The target is the polymerase nucleotidyl transferase domain-containing protein from Candidatus Collierbacteria.

Target sequence: MVKKTIKPNILKLVKQYGQLVKHKWPVDQVILFGSQAKGTTHEWSDIDICIVSPQFGKDFFDEKSQLRRLTDKISSKIEPTPMNPIALQSKYNTLSTEIRKYGIEVKI

Starting minibinder, 76 residues: NNPSSSSYLLEKFKEDLKQQMDWEFTGLLAKGKVKNPEEAQKKQAALYKRLVKALRGGMSEEEAKERVRKFFKEFQ

Folding the sequences together gives this model.
């Protein structure tokens, strides 16, 4: 894994969001991914945050919607992704493969 | 869909639909309900491609979700 320096303002937002989410669900990991993790950002880049919880995995659309409702308190640029720990390790999940390869775990 | 929706919103829905399909597949695999994972993945990928084309042609998001639900029910 290539180490990347997260911009301080992005790191702060990710930590704030992760702490807010922990009030509602048990959170195993918070992982920054996408352009922010790869260092390929531009002016309109989202902040892609994967929330890994054993309570996720039943309905991706509903669980993402619940996570999205919390972004208004932090930043509208946050694009949250719910993830189940089993799905995170699956070789059949293309997004999980990207997250394992390029993602940057953020301690909450 | 909102009449003011951009291709951005459609692209985000397609990404989410792919995740739902991957979650369904992962769950069935974990339960031992997938006899040939490689063949099942080919069928899943083909379905995804057809749904993406149909969505661009006006299929509703709810119909696309229903097609995914029906596909995975056949694994019993």
């Amino acid at each position: 894994m290539v180490k990347k320096t997260i911009k301080p303002n992005i790191l702060k937002l990710v930590k704030q969001y992760g702490q807010l989410v922990k009030h509602k669900w048990p959170v195993d990991q918070v992982i920054l991914f996408g352009s922010q993790a790869k260092g390929t950002t531009h002016e309109w880049s989202d902040i892609d945050i994967c929330i890994v919880s054993p309570q996720f995995g039943k309905d991706f659309f509903d669980e993402k919607s619940q996570l999205r409702r919390l972004t208004d308190k932090i930043s509208s640029k946050i694009e949250p992704t719910p993830m189940n720990p089993i799905a995170l390790q699956s070789k059949y999940n293309t997004l999980s493969t990207e997250i394992r390869k390029y993602g940057i775990e953020v301690k909450i | 869909n909102n009449p003011s929706s951009s291709s951005y919103l459609l692209e985000k829905f397609k990404e989410d639909l792919k995740q739902q399909m991957d979650w369904e597949f992962t769950g069935l695999l974990a339960k031992g309900k997938v006899k040939n994972p490689e063949e099942a993945q080919k069928k899943q990928a083909a379905l995804y491609k057809r749904l993406v084309k149909a969505l661009r042609g006006g299929m509703s998001e709810e119909e696309a979700k229903e097609r995914v639900r029906k596909f995975f029910k056949e694994f019993q």

All structures and binding outcomes described here are computed predictions, not measurements.

## F13I+D16N+L17Q

Introduced into the binder's first helix, F13I+D16N+L17Q gives a predicted affinity far below that of the starting design, which is the first parent. Binder D16 originally lies against target F60, F61 and K64 and forms a salt bridge with K64, whereas neutral N16 touches only F61. Binder F13 and L17 also cover target F61, but I13 makes no lasting contact and Q17 only grazes the ring. Binder Q20 loses its hydrogen bond to the target F60 backbone, and new bonds from binder D22 to target T94 apparently do not compensate. No single replacement can be blamed.

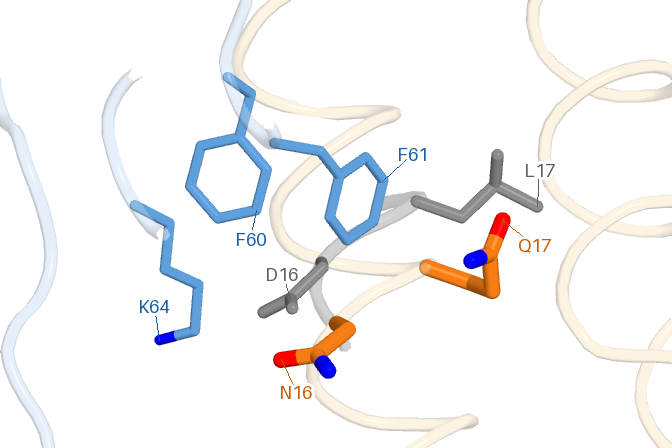
D16N and L17Q near target F60, F61 and K64, with old side chains in gray, new ones in orange and target residues in blue. Dashes in these pictures mark polar contacts in a single prediction; the text goes by what most predictions agree on, which may be fewer bonds.

## Q20L

For the Q20L variant, predicted binding is far weaker than the parent's. Binder Q20, in helix 1, rests against target F60 and F61 and hydrogen bonds to the backbone of F60. With leucine, the binder cannot be placed reliably on the target. Leucine could suit the aromatic rings but cannot make the hydrogen bond, which suggests that the amide matters.

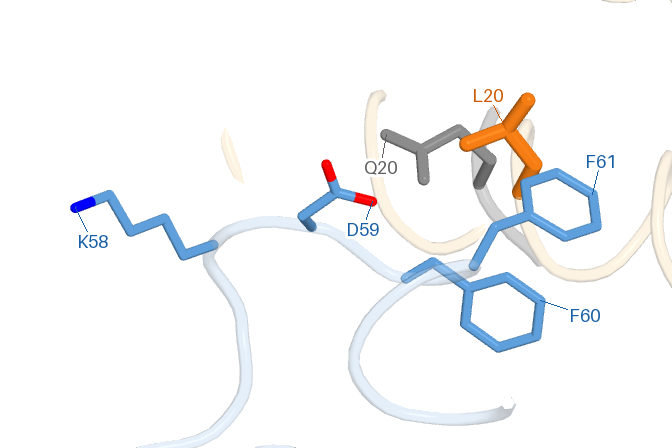
Q20L beside target K58, D59, F60 and F61.

## F13I

Evaluated on its own, F13I hurts predicted binding. The ring of binder F13 reaches from helix 1 to target F61, while the shorter, branched isoleucine has no consistent partner. Losing this aromatic pairing is a plausible cause. New contacts elsewhere, including a salt bridge from binder R69 to target D59, do not rescue the variant.

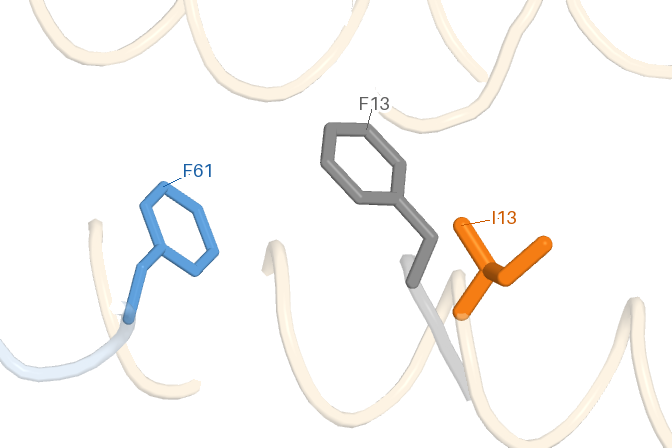
F13I next to target F61.

## D16A+K18E+L29R

D16A+K18E+L29R, all in helix 1, is expected to impair binding severely. In the parent, binder D16 pairs with target K64, binder K18 brushes target T94, and binder L29 leans on target Y92. The variant yields no trustworthy complex, so its contacts are unknown. Alanine cannot keep the salt bridge, but the charge reversal at position 18 and the new charge at 29 may also contribute.

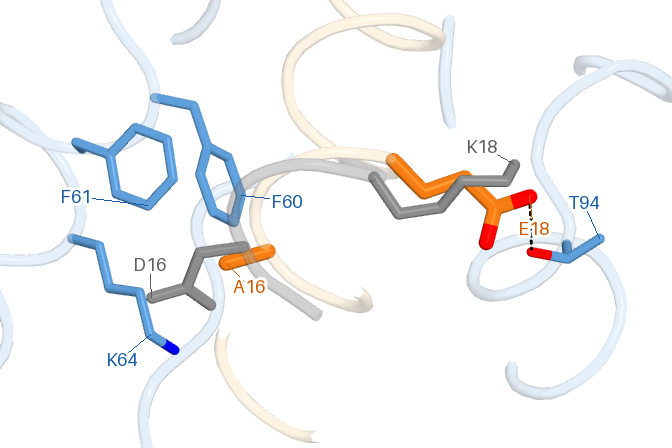
D16A and K18E with target F60, F61, K64 and T94.

## Q20K

Placed in the binder, Q20K greatly compromises modelled affinity. Lysine still lies along target F60 and F61, but the hydrogen bond to the F60 backbone is gone, while binder D22 gains bonds to target T94. Together with Q20L, this suggests that covering the rings is not enough and that the site favors glutamine's neutral amide.

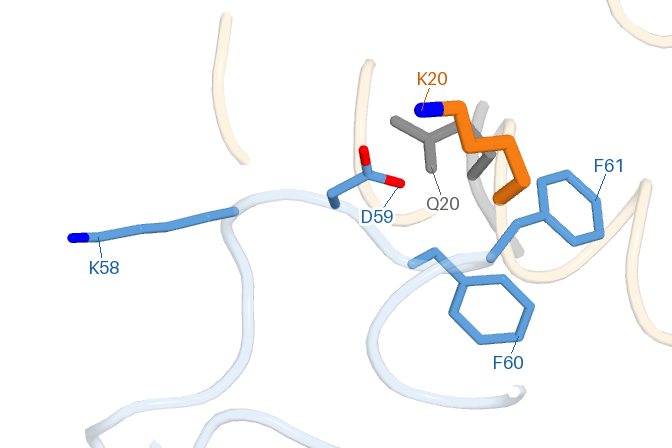
Q20K alongside target K58, D59, F60 and F61.

## D22F

The D22F variant is predicted to bind more strongly than the parent. Binder D22, in helix 1, touches only target N93, whereas phenylalanine spreads across target A87, S90, Y92 and N93. A broad, uncharged ring likely covers this patch better than a small carboxylate does.

Elsewhere, binder K12 gains a salt bridge to target D48, binder E15 meets target L95, and binder Q20 bonds to target D59. Binder F25 and L29 leave target Y92, and binder F13 leaves target F61, so those contacts seem dispensable in this setting. The variant becomes the parent.

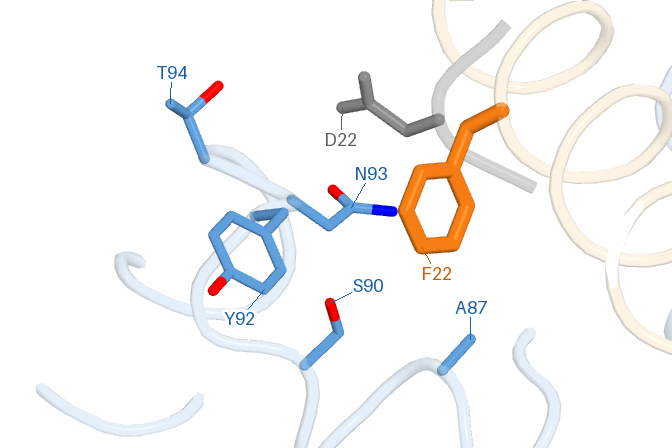
D22F among target A87, S90, Y92, N93 and T94.

## N1F+Q19R+K65Q

When modelled, N1F+Q19R+K65Q hurts binding badly. Binder N1 has no regular target contact, but Q19 in helix 1 sits against target F60 and L95 and hydrogen bonds to target N93. Binder K65, in helix 3, touches target F61. No dependable arrangement emerges for the variant. Arginine may fit poorly in the partly hydrophobic site of Q19, though its effect cannot be separated from the others.

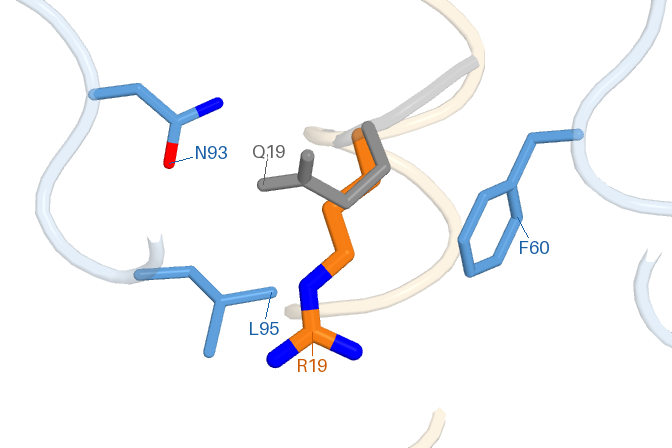
Q19R with target F60, N93 and L95.

## D16Y

D16Y is computed to weaken binding by a wide margin. It removes the carboxylate that pairs with target K64 and puts a bulky ring where aspartate fits beside target F60 and F61. The predicted complex is too uncertain to read contacts from. Lost charge pairing would fit this result and those of the variants containing D16N and D16A, and crowding may add to it here.

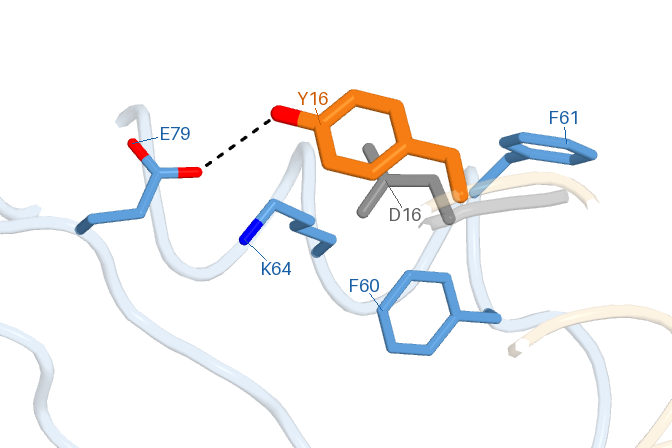
D16Y near target F60, F61, K64 and E79.

## W23N

Introduced into helix 1, W23N improves predicted affinity. Binder W23 spans target G57, D59, F60, E63 and P82, while asparagine touches only G57, and binder Q20 gives up its bond to target D59. A smaller footprint does not itself explain the gain. However, binder E24 no longer sits close to target D59, so relief of repulsion between these acids may help, and the large indole may have been a poor match for this acidic stretch. W23N joins D22F in the parent.

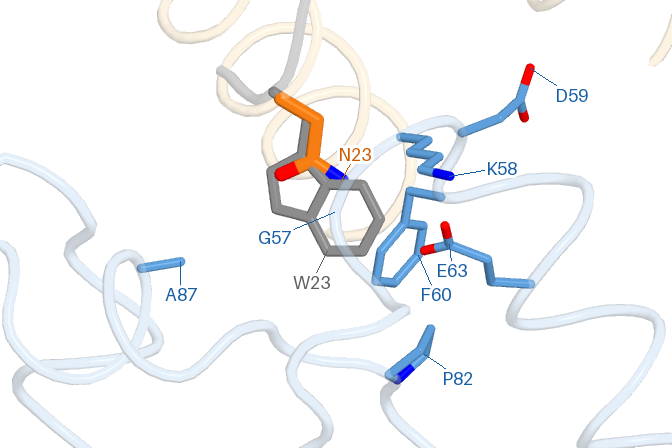
W23N with target G57, K58, D59, F60, E63, P82 and A87.

## Y8R

For the Y8R variant, computed binding is about on par with the parent's. Binder Y8, early in helix 1, hydrogen bonds to target D46. Arginine finds no stable partner despite its complementary charge, so the tyrosine's bond appears to contribute little. The parent keeps Y8.

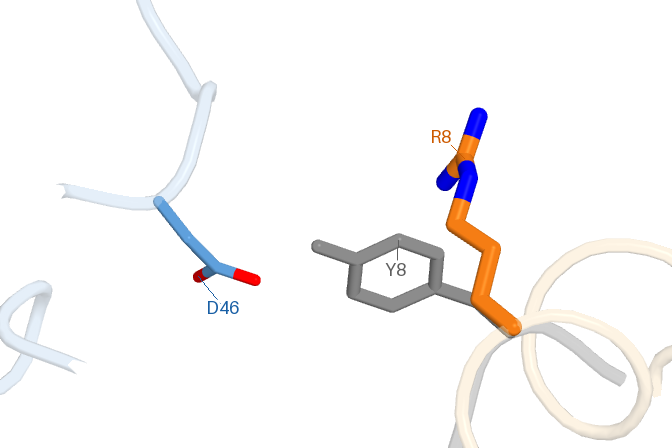
Y8R beside target D46.

## Q44D

Q44D, evaluated in helix 2 of the binder, hurts predicted binding. Neither glutamine nor aspartate engages the target here, so the contacts offer no explanation. Aspartate's lower preference for helices is one possible cause.

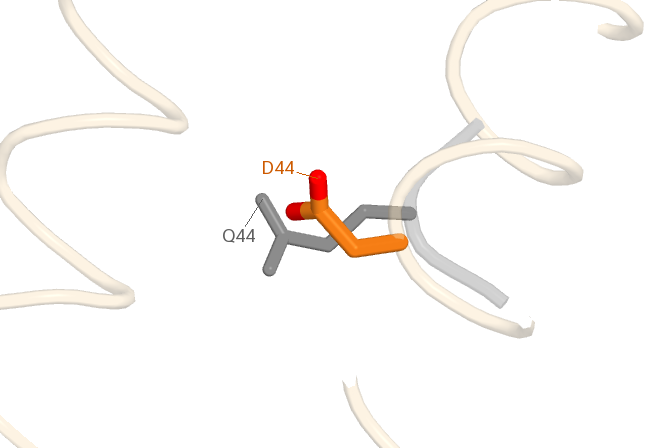
Q44D, with no target residue close enough to draw.

## V34I+Y48H+F71Y

V34I+Y48H+F71Y is predicted to improve binding. These binder positions lie in a loop, helix 2 and helix 3, respectively, and none holds a target contact before or after. Even so, binder P37 and Q41 now rest against target Y92 and binder E38 hydrogen bonds to it, while the salt bridge from binder K12 to target D46 is lost. The replacements may adjust how helix 2 is presented to the tyrosine, but none can be credited individually. All three are carried into the parent.

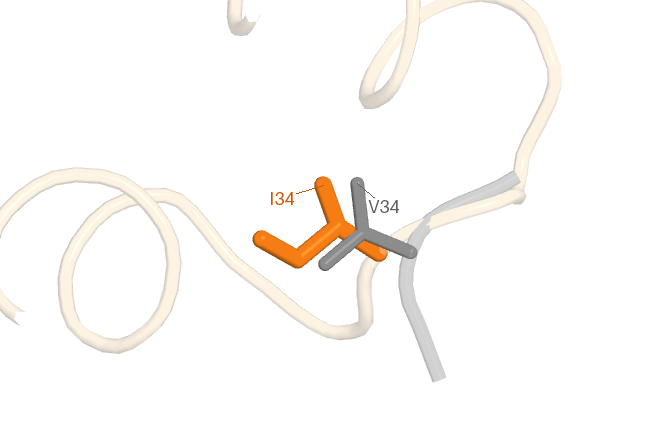
V34I, with no target residue near enough to show.

## L9E

Built into helix 1, L9E lowers the expected affinity. Neither side chain contacts the target consistently. Binder Q20 nevertheless loses a hydrogen bond that it makes in the parent to the target F61 backbone, and binder F22 withdraws from target A87 and S90. Binder D16 and F25 gain contact with target F61 and Y92, respectively. A charge in place of leucine may shift how the helix sits.

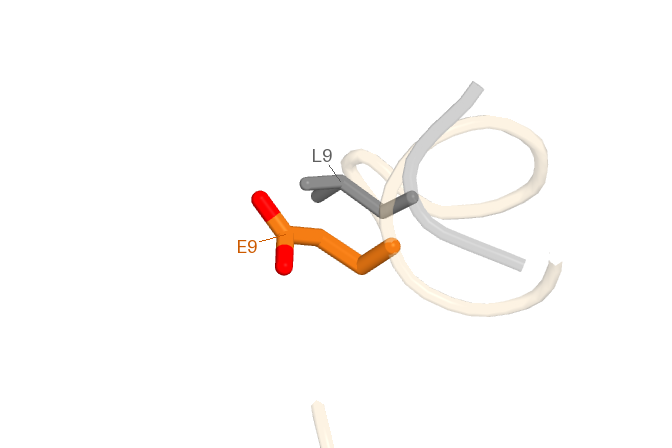
L9E, with no target residue within drawing range.

## Q41L

Binding of the Q41L variant is predicted to be much weaker than the parent's. Leucine still touches target Y92 from helix 2, but binder E38 loses its hydrogen bond to that tyrosine. Binder Q20 also loses its bond to the target F61 backbone, and binder F22 leaves target A87, although binder K12 regains target D46. Glutamine may support a polar arrangement around the tyrosine that hydrophobic contact alone cannot maintain.

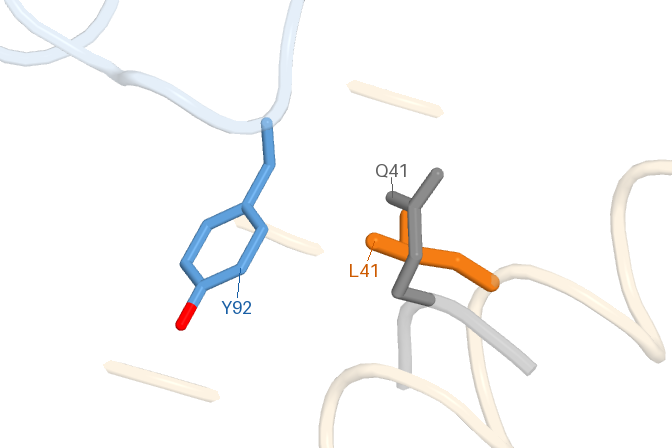
Q41L next to target Y92.

## L17F+Q20W+Q41N

Evaluated together, L17F+Q20W+Q41N greatly hurts predicted binding. Each position keeps its neighbors: binder F17 meets target F61, binder W20 meets target F60 and F61, and binder N41 meets target Y92. Tryptophan, however, lacks glutamine's hydrogen bonds to the backbone of target F60 and F61, and binder R69 loses its salt bridges to target D59 and D62. Extra aromatic contact seems a poor substitute for these polar links. This agrees with the other replacements of Q20, although the variant does not isolate that position.

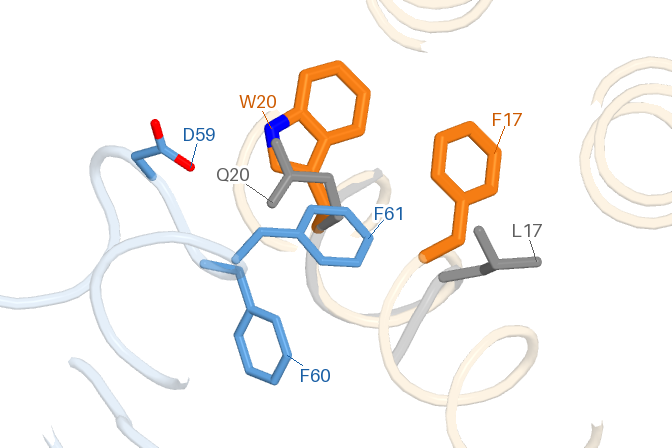
Q20W and L17F with target D59, F60 and F61.

## P37V

P37V is expected to impair binding sharply. Valine, like proline, lies against target Y92, but the hydrogen bond from neighboring binder E38 to that tyrosine disappears. Proline's rigid backbone may hold this end of helix 2 in the shape that the bond requires.

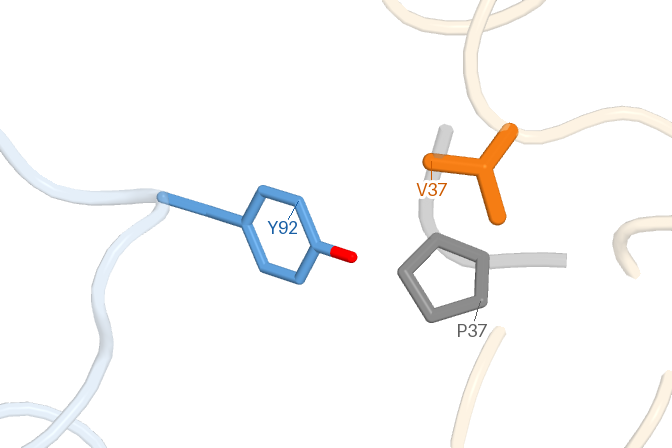
P37V beside target Y92.

## P3A

Introduced into the binder's N-terminal loop, P3A reduces modelled affinity. Neither residue has a persistent target contact, yet the salt bridge from binder R69 to target D62 is lost. The contacts do not show how the two changes are connected.

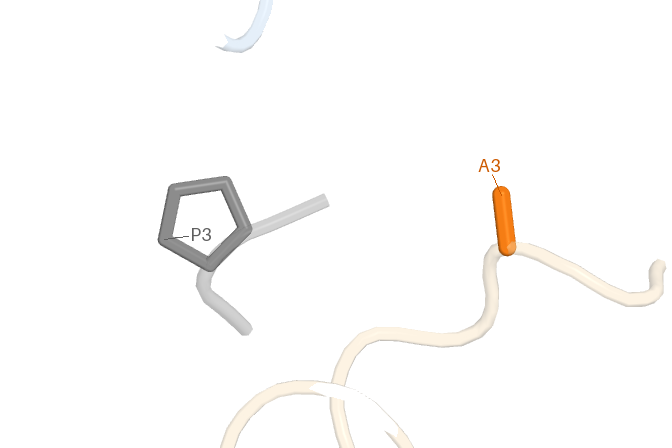
P3A, with the old binder laid onto the new pose and no target residue close enough to draw.

## N1R+N2T+Q41R

The N1R+N2T+Q41R variant is expected to bind far more weakly than the parent. Binder position 1 stays free of the target, T2 loses the faint contact of N2 with target W44, and binder R41 gives up glutamine's contact with target Y92. Binder F22 also leaves target A87 and S90, and binder Y8 no longer rests against target D46. Losing Q41 is a plausible cause given Q41L, but the terminal replacements may share the blame.

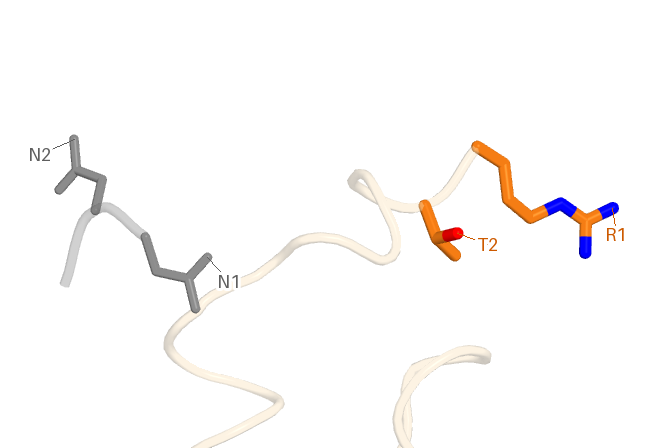
N1R and N2T, with the old binder superimposed on the new pose and no target residue near enough to show.

## Final design

The best design carries D22F+W23N+V34I+Y48H+F71Y. It is predicted to bind far better than the starting design, and its interface is modelled with confidence.

Final sequence: NNPSSSSYLLEKFKEDLKQQMFNEFTGLLAKGKIKNPEEAQKKQAALHKRLVKALRGGMSEEEAKERVRKYFKEFQ

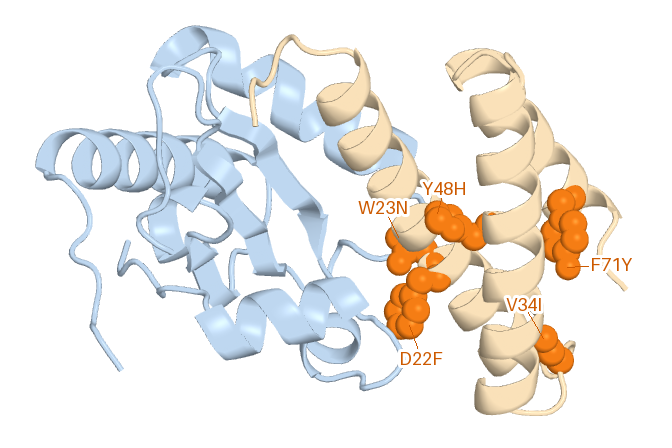
The final complex, with the target in pale blue, the binder in pale orange and side chains that differ from the start as orange spheres.

The predictions favor a binder whose first helix covers target F60 and F61 while making well-placed polar contacts. Binder Q20 touches both rings and bonds to their backbone, and binder D16 supplies a short acid for target K64. Leucine or lysine at 20 and tyrosine at 16 are strongly disfavored. Binder L17 and K65 also flank target F61, binder Q19 bonds to target N93, and binder R69 pairs with target D59 and D62, though none of these is tested alone.

Around target Y92, the predictions favor an aromatic ring at binder position 22, proline at 37 and glutamine at 41, with the hydrogen bond from binder E38 preserved. Near target G57, a small polar asparagine at binder position 23 is preferred to tryptophan, while binder position 8 tolerates arginine.

The changes to avoid are those that trade the polar side chains at binder positions 16, 20 and 41 for hydrophobic ones, remove proline at 3 or 37, or put an acid at 9 or 44. Even positions that do not touch the target can change predicted binding.